Q: The site on this bacterial arsenate reductase includes the protein's very last residue, a leucine, and the binder is an antibody Fv.

Target: MLKIYEYKNCSTCKKAIKFLDSSDLEYKAIPIVDQPPSKAEIKKMLSYLDGDIKKLFNTSGQVYREMGLKEQLPNMSSTEAIELLSEHGKLIKRPFLIGKDFGTVGFKEDRWSDLLL

Starting antibody: VH: QVQLVQSGAEVKKPGASVKVSCKAFGYDFKYHNLHWVRQAPGQGLEWVGWIRPHDGKTNYAQKFQGRVTMTRDTSISTAYMELSRLRSDDTAVYYCARRRGRRKGLDIWGQGTMVTVSS VL: DIQMTQSPSSVSASVGDRVTIACRASESIDSYLNWYQQRPGKAPQLLIYAASRLQSGVPSRFSGSGSGTDFTLTINSLQPEDFATYYCQQTNPRTATFGGGTKLEIK

This is the structural model for those sequences.
Amino acid sequence: MLKIYEYKNCSTCKKAIKFLDSSDLEYKAIPIVDQPPSKAEIKKMLSYLDGDIKKLFNTSGQVYREMGLKEQLPNMSSTEAIELLSEHGKLIKRPFLIGKDFGTVGFKEDRWSDLLL
Amino acid sequence: QVQLVQSGAEVKKPGASVKVSCKAFGYDFKYHNLHWVRQAPGQGLEWVGWIRPHDGKTNYAQKFQGRVTMTRDTSISTAYMELSRLRSDDTAVYYCARRRGRRKGLDIWGQGTMVTVSS
Amino acid sequence: DIQMTQSPSSVSASVGDRVTIACRASESIDSYLNWYQQRPGKAPQLLIYAASRLQSGVPSRFSGSGSGTDFTLTINSLQPEDFATYYCQQTNPRTATFGGGTKLEIK
């Protein structure tokens, strides 16, 4: 089952949902703030991002800035980062798309076409 | 309601080119890959290639590299396959067919376009 | 390109019989294998996708199995409308090559 963790007021998420609907793909949409991805899903996504922990973060977000994560993240273990993301859905880069054997964050039409079409 | 409608039959001489069209109805043309498949008289199905309509990306069977060009016009939901330097063994029915996602098969087929190559 | 070998090339059978058709890929294609039925003078019709999943509207007497390189289509209790040519097709990500076909004829 294809899952998309998304935020209703995010224009990029709306574009991603339109892409999925236009492609007639079956998926489950999950509100990322209320129900963030599990630690296991975040760890799996990290592997799909070649271990680049910063890519998991919504670095332009207010919560990211307020927590001072730009300064803290370089000194944070991946275990600590995954725990933090699982507890704070607003910190997670969205849309967060995860399938059986692939995943990506953020919407890019050419990348999503390569993964899904 | 969902259908693919192809252009009419063509008769060509060796060395010429042919361009077959395939117009889509009843679904979002941009986000379903469109395949071209041919069948010579009395023979099996032979995959020619596919096009991804929203960005025009293509992939061709090795046998047709250098002779086939697939294009589309998304404003009229139409795909095209052009085959050049025609030979008598290119005589076949050419089908377009839609693939619904990476893990699905070709679920909607056009009616076929007969291309006859004879001197 | 991945080569698909289909066997037998033809089979004679009676209404009510069980028929099995085989398809082998030249390299592993996981479960990216489809089956089509083609009646004379008609476009092919999708029967099975992802090796074993029945397309909507296809009778349950059709079933598919296999993964990797070896796949089968099984037709239980043949009906008169099942006498047609059957094709397998791989769709492992970049290409979509067909097997040579199996003609199913009435005995």
């Amino acid at each position: 089952m294809l899952k998309i963790y998304e935020y209703k007021n995010c224009s990029t998420c709306k574009k991603a949902i339109k892409f999925l609907d236009s492609s007639d793909l079956e998926y489950k949409a999950i509100p990322i703030v209320d129900q963030p991805p599990s630690k296991a899903e975040i760890k799996k996504m990290l592997s799909y991002l070649d271990g680049d922990i910063k890519k998991l973060f919504n670095t332009s977000g207010q919560v990211y800035r307020e927590m001072g994560l730009k300064e803290q993240l370089p000194n944070m273990s991946s275990t600590e980062a995954i725990e933090l993301l699982s507890e704070h859905g607003k910190l997670i880069k969205r849309p967060f798309l995860i399938g059986k054997d692939f995943g990506t964050v953020g919407f890019k039409e050419d990348r999503w076409s390569d993964l899904l079409l | 309601q969902v259908q693919l409608v192809q252009s009419g039959a063509e008769v060509k001489k060796p060395g010429a080119s042919v361009k077959v069209s395939c117009k889509a109805f009843g679904y979002d043309f941009k986000y379903h890959n469109l395949h071209w498949v041919r069948q010579a008289p009395g023979q099996g199905l032979e995959w020619v290639g596919w096009i991804r309509p929203h960005d025009g990306k293509t992939n061709y069977a090795q046998k047709f590299q250098g002779r086939v060009t697939m294009t589309r016009d998304t404003s009229i939901s139409t795909a095209y396959m052009e085959l050049s330097r025609l030979r008598s063994d290119d005589t076949a029915v050419y089908y377009c067919a839609r693939r619904r996602g990476r893990r699905k098969g070709l679920d909607i087929w056009g009616q076929g376009t007969m291309v006859t190559v004879s001197s | 390109d991945i080569q698909m070998t289909q066997s037998p090339s033809s089979v004679s059978a009676s209404v009510g019989d069980r028929v099995t058709i085989a398809c082998r890929a030249s390299e592993s294609i996981d479960s990216y294998l489809n089956w089509y039925q083609q009646r004379p003078g008609k476009a092919p019709q999708l029967l099975i996708y992802a090796a074993s999943r029945l397309q909507s509207g296809v009778p349950s007497r059709f079933s598919g199995s296999g993964s990797g390189t070896d796949f089968t289509l099984t037709i239980n209790s043949l009906q008169p409308e099942d006498f047609a040519t059957y094709y397998c097709q791989q769709t492992n990500p970049r290409t979509a090559t067909f097997g040579g076909g199996t003609k199913l004829e009435i005995k």

How do they meet?

A: The structures, like the effect of each mutation, come from prediction rather than measurement. Numbering is sequential along each chain, with HC and LC marking the antibody's heavy and light chains and target residues left unprefixed.

The terminal leucine, L117, lies in a site rich in acidic residues. HC Y31 rests against F19, S22 and S23, and HC H32 against S23 and D24. HC R52 and HC K57 form salt bridges with D114, HC R103 pairs with D101, and HC R102 hydrogen-bonds to the backbone from D114 to L116. This design is the initial reference.

Q: What happens with HC Y to I at position 31 and HC R to N at position 98?

A: The variant ranks far lower, and the reference stays. It has no reliable predicted pose, so its contacts are unknown. Before, HC Y31 in CDR-H1 lies against F19, S22 and S23 and hydrogen-bonds to E109, while HC R98 has no consistent target contact. Losing the ring may hurt, but so may disturbing the base of CDR-H3.

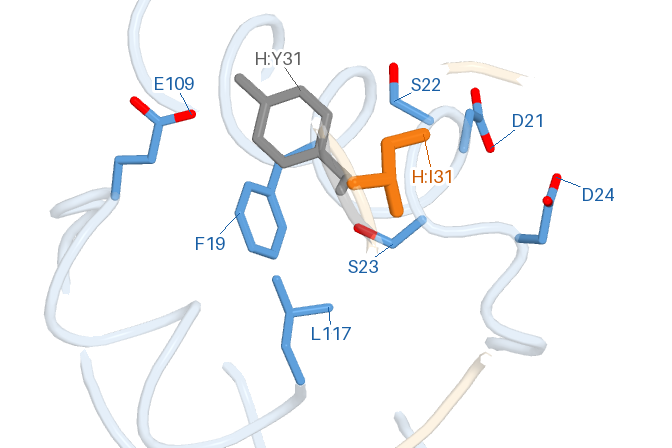
HC Y to I at position 31, overlaid on the earlier pose near F19, S22, S23 and E109, with the old side chain gray, the new one orange and target residues blue. Here and below, any dashes link polar atoms that lie close in one sampled model; a bond that most other predictions lack is treated as absent in the text.

Q: What about HC Y to F at position 31, with HC H to L at position 54?

A: Computed binding is about level, so neither is kept. HC F31 retains the ring's packing without the hydrogen bond to E109. In CDR-H2, HC L54 still leans on E109 but lacks histidine's bond to S113. Elsewhere, HC R52 gains a bond to the S113 backbone, and D24 trades its bond with HC H32 for a salt bridge with HC R100. The lost bonds seem dispensable or compensated.

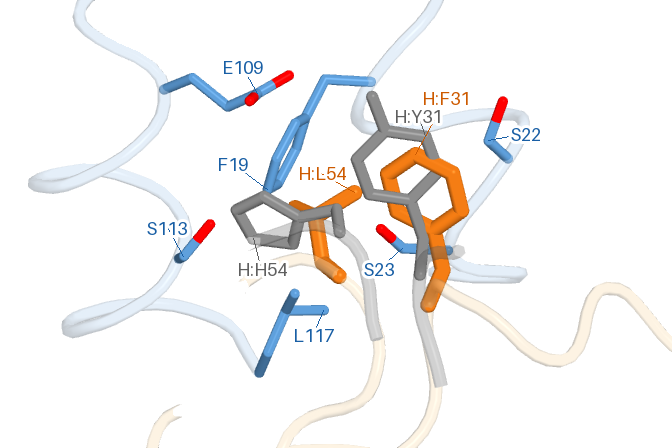
HC Y to F at position 31 and HC H to L at position 54, with F19, S22, S23, E109 and S113.

Q: And HC R to Y at position 103?

A: It ranks higher and becomes the reference. This CDR-H3 residue exchanges its salt bridge with D101 for a hydrogen bond and now also lies against F102. Tyrosine probably suits the spot because it offers a polar group to the acid and a ring to the neighbouring aromatic.

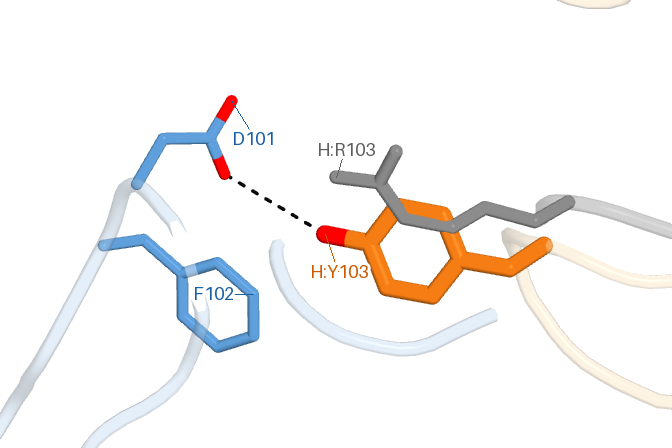
HC R to Y at position 103, beside D101 and F102.

Q: How does HC H to L at position 54 fare alongside LC S to D at position 31?

A: Computed binding goes up, and both carry forward. In CDR-L1, LC D31 forms a salt bridge with K100, where serine had no lasting contact. HC L54 again keeps E109 and gives up the bond to S113. HC R102 gains a salt bridge with D101 and contact with F102, while HC Y31 loses its bond to E109. The new charge pair at K100 is a plausible cause, though it is not isolated.

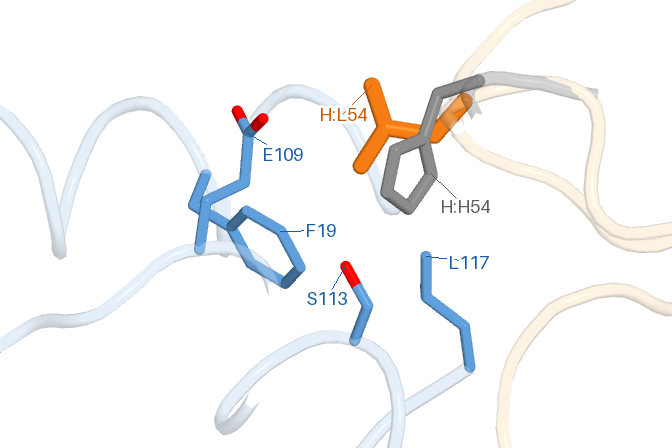
HC H to L at position 54, with F19, E109, S113 and L117.

Q: What comes of HC Y to R at position 103 with LC D to S at position 31?

A: This pair ranks lower, so the reference holds. Tyrosine's packing against F102 is gone, the arginine only grazes D101, and LC S31 cannot keep the salt bridge with K100. Either loss could contribute.

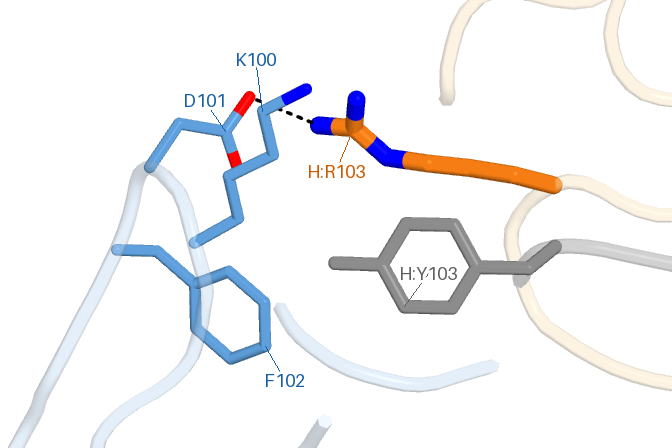
HC Y to R at position 103, near K100, D101 and F102.

Q: What does HC N to Y at position 33 do?

A: Computed binding drops sharply, and asparagine stays. In the reference, this CDR-H1 residue sits against L117 and hydrogen-bonds to its backbone. Tyrosine keeps the packing but loses the bond. HC R52 also loses its contact with L117 and its bond to the S113 backbone, and HC R102 its salt bridge with D101. The larger ring probably crowds the target's terminus and unsettles neighbouring contacts.

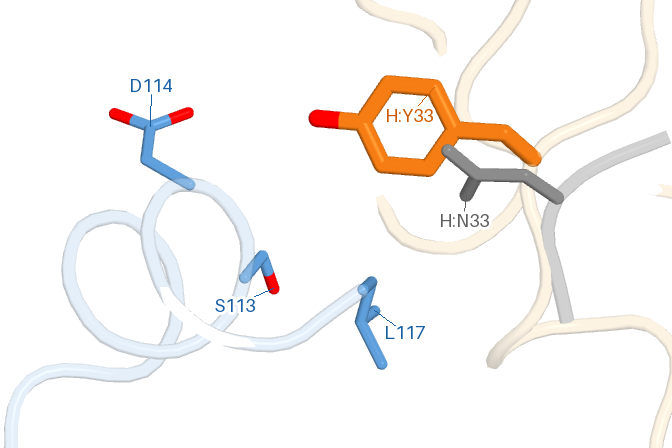
HC N to Y at position 33, with S113, D114 and L117.

Q: And next door, HC L to I at position 34?

A: The ranking hardly moves, leaving the reference as it is. Neither side chain consistently reaches the target. HC N33 loses its packing against L117, at no evident cost.

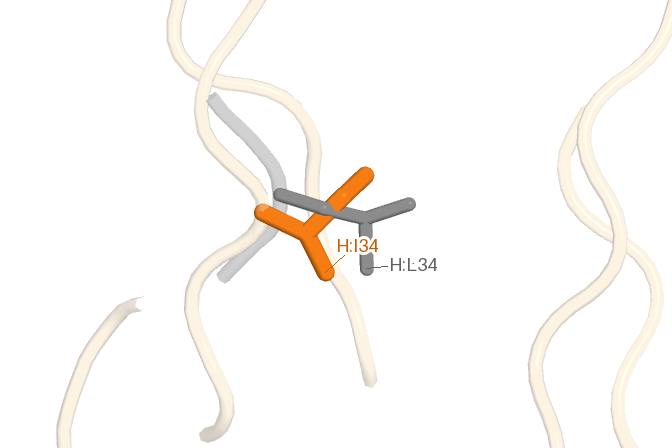
HC L to I at position 34, with no target residue close enough to draw.

Q: Suppose a variant combines HC D to N at position 55, HC K to R at position 104 and LC D to S at position 30?

A: It ranks higher, and all three enter the reference. HC N55 brushes D110, where the aspartate made no stable contact. HC R104 keeps lysine's salt bridge with E26, while LC S30 gives up a salt bridge with K100 and only skims it. These contacts do not explain the gain, although removing a negative charge near D110 might ease repulsion.

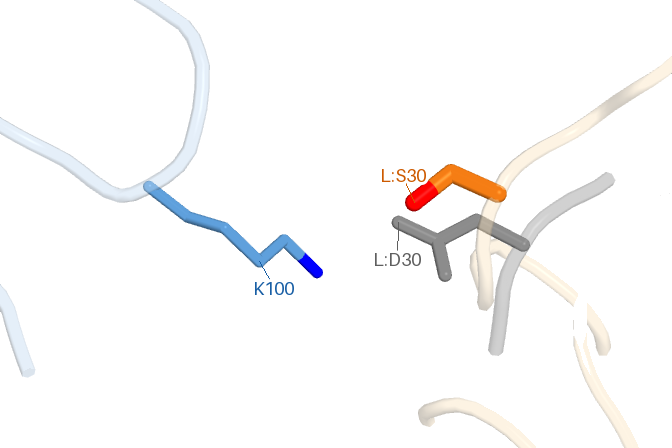
LC D to S at position 30, beside K100.

Q: What about HC G to S at position 56 and LC P to S at position 93?

A: Computed binding is essentially unchanged, and neither is adopted. HC position 56 has no regular target partner in either form. In CDR-L3, LC P93 has only a glancing contact with D114, which serine loses.

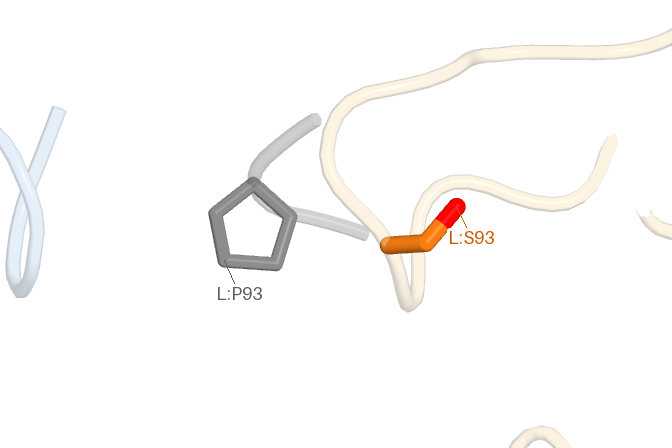
LC P to S at position 93, with the old binder overlaid on the new pose and no target residue in range.

Q: How do HC R to Y at position 52 and HC R to L at position 102 fare?

A: They rank far lower, so both arginines remain. The variant cannot be placed on the target with confidence. In the reference, HC R52 pairs with D114, bonds to the S113 backbone and lies against S113 and L117. HC R102 pairs with D101, rests on F102 and L116, and bonds to the backbone of L115 and L116. Neutral replacements cannot form those salt bridges, a likely cost, but each mutation's share is unknown.

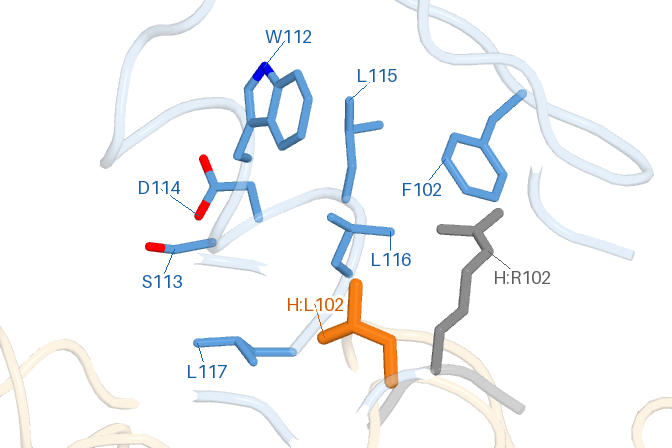
HC R to L at position 102, overlaid on the earlier pose near F102, L115 and L116.

Q: What follows from HC L to H at position 54, HC R to K at position 104 and LC D to S at position 31?

A: Computed binding goes down steeply, and the reference stands. HC H54 regains its bond to S113, HC Y31 bonds to and rests on E109, and HC K104 still pairs with E26. The visible loss is the salt bridge from LC D31 to K100. With LC position 30 already serine, neither position offers K100 an acid, which may explain the size of the fall. The HC mutations could also contribute.

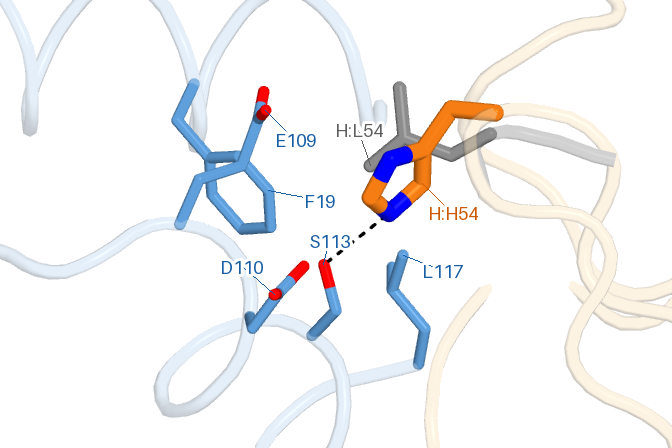
HC L to H at position 54, with E109, D110 and S113.

Q: And LC Q to E at position 55 with LC N to K at position 92?

A: This variant ranks higher and takes over as the reference. Neither position, in CDR-L2 and CDR-L3 respectively, holds a target contact before or after. HC Y103 gains packing against K100, so the effect may be indirect, but the contacts do not show how it arises.

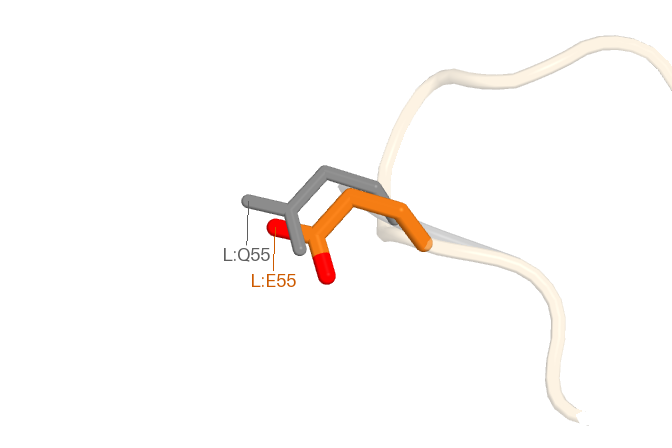
LC Q to E at position 55, with no target residue near enough to show.

Q: What about HC R to D at position 100, HC R to Q at position 102 and HC Y to F at position 103?

A: The ranking falls a long way, and none is kept. No trustworthy pose emerges. In the reference, HC R100 only brushes D24 and L25, HC R102 links D101 with the target's tail, and HC Y103 bonds to the K100 backbone while lying against K100 and F102. Removing positive charges and adding an acid probably suits this acidic surface poorly, though the effects cannot be separated.

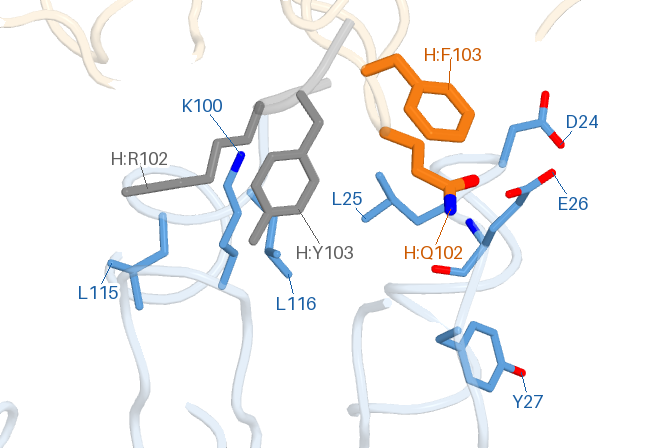
HC R to Q at position 102 and HC Y to F at position 103, overlaid on the earlier pose near D24, E26, K100, L115 and L116.

Q: What is the effect of LC A to L at position 96?

A: It ranks about the same, so alanine stays. Neither residue at this CDR-L3 position engages the target consistently, and the extra bulk appears to be tolerated.

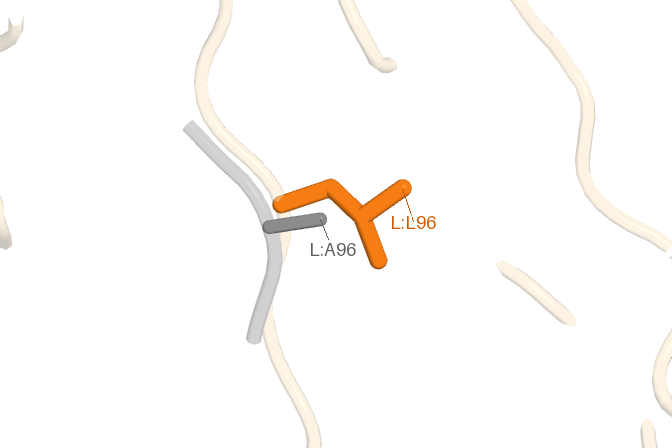
LC A to L at position 96, with no target residue within drawing distance.

Q: And HC Y to V at position 31?

A: Computed binding goes down, and tyrosine is retained. Its ring covers F19, S22 and S23, whereas valine only grazes S22 and L117. HC N33 and HC R52 also lose their packing against L117, though HC R100 gains a salt bridge with D24. A short, branched side chain seems unable to replace the ring, which fits the earlier phenylalanine and isoleucine variants, although each carries another mutation.

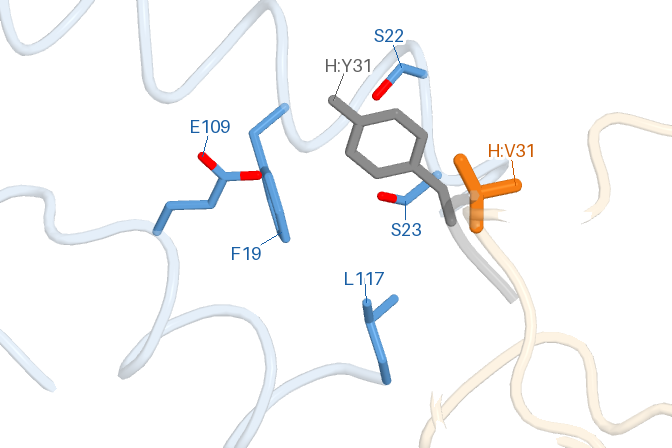
HC Y to V at position 31, with F19, S22, S23 and L117.

Q: Which design ranks highest overall?

A: The current reference, which ranks far above the start and has a confidently predicted interface. Its mutated residues are HC L54, HC N55, HC Y103, HC R104, LC S30, LC D31, LC E55 and LC K92.

Its sequence: VH: QVQLVQSGAEVKKPGASVKVSCKAFGYDFKYHNLHWVRQAPGQGLEWVGWIRPLNGKTNYAQKFQGRVTMTRDTSISTAYMELSRLRSDDTAVYYCARRRGRYRGLDIWGQGTMVTVSS VL: DIQMTQSPSSVSASVGDRVTIACRASESISDYLNWYQQRPGKAPQLLIYAASRLESGVPSRFSGSGSGTDFTLTINSLQPEDFATYYCQQTKPRTATFGGGTKLEIK

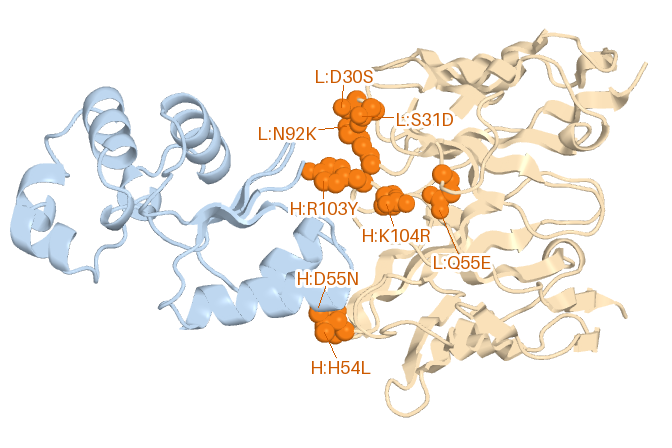
The whole final complex, with the target pale blue, the binder pale orange and side chains that differ from the start as orange spheres.

Q: So what does this target want from a binder?

A: The predictions favor positive side chains facing its acids: arginine at HC 52 and HC 102, reaching D114, D101 and the backbone of the tail, with HC K57 also at D114. They favor an aromatic ring at HC 31 over F19, S22 and S23, tyrosine at HC 103 against F102, and a compact, polar asparagine at HC 33 beside L117. The basic K100 appears to call for an acid at LC 31, although that evidence comes from combined mutations, as does the support for leucine at HC 54.

They disfavor a bulky ring at HC 33, a small branched residue at HC 31, and variants that strip the central arginines or leave K100 without an acidic partner.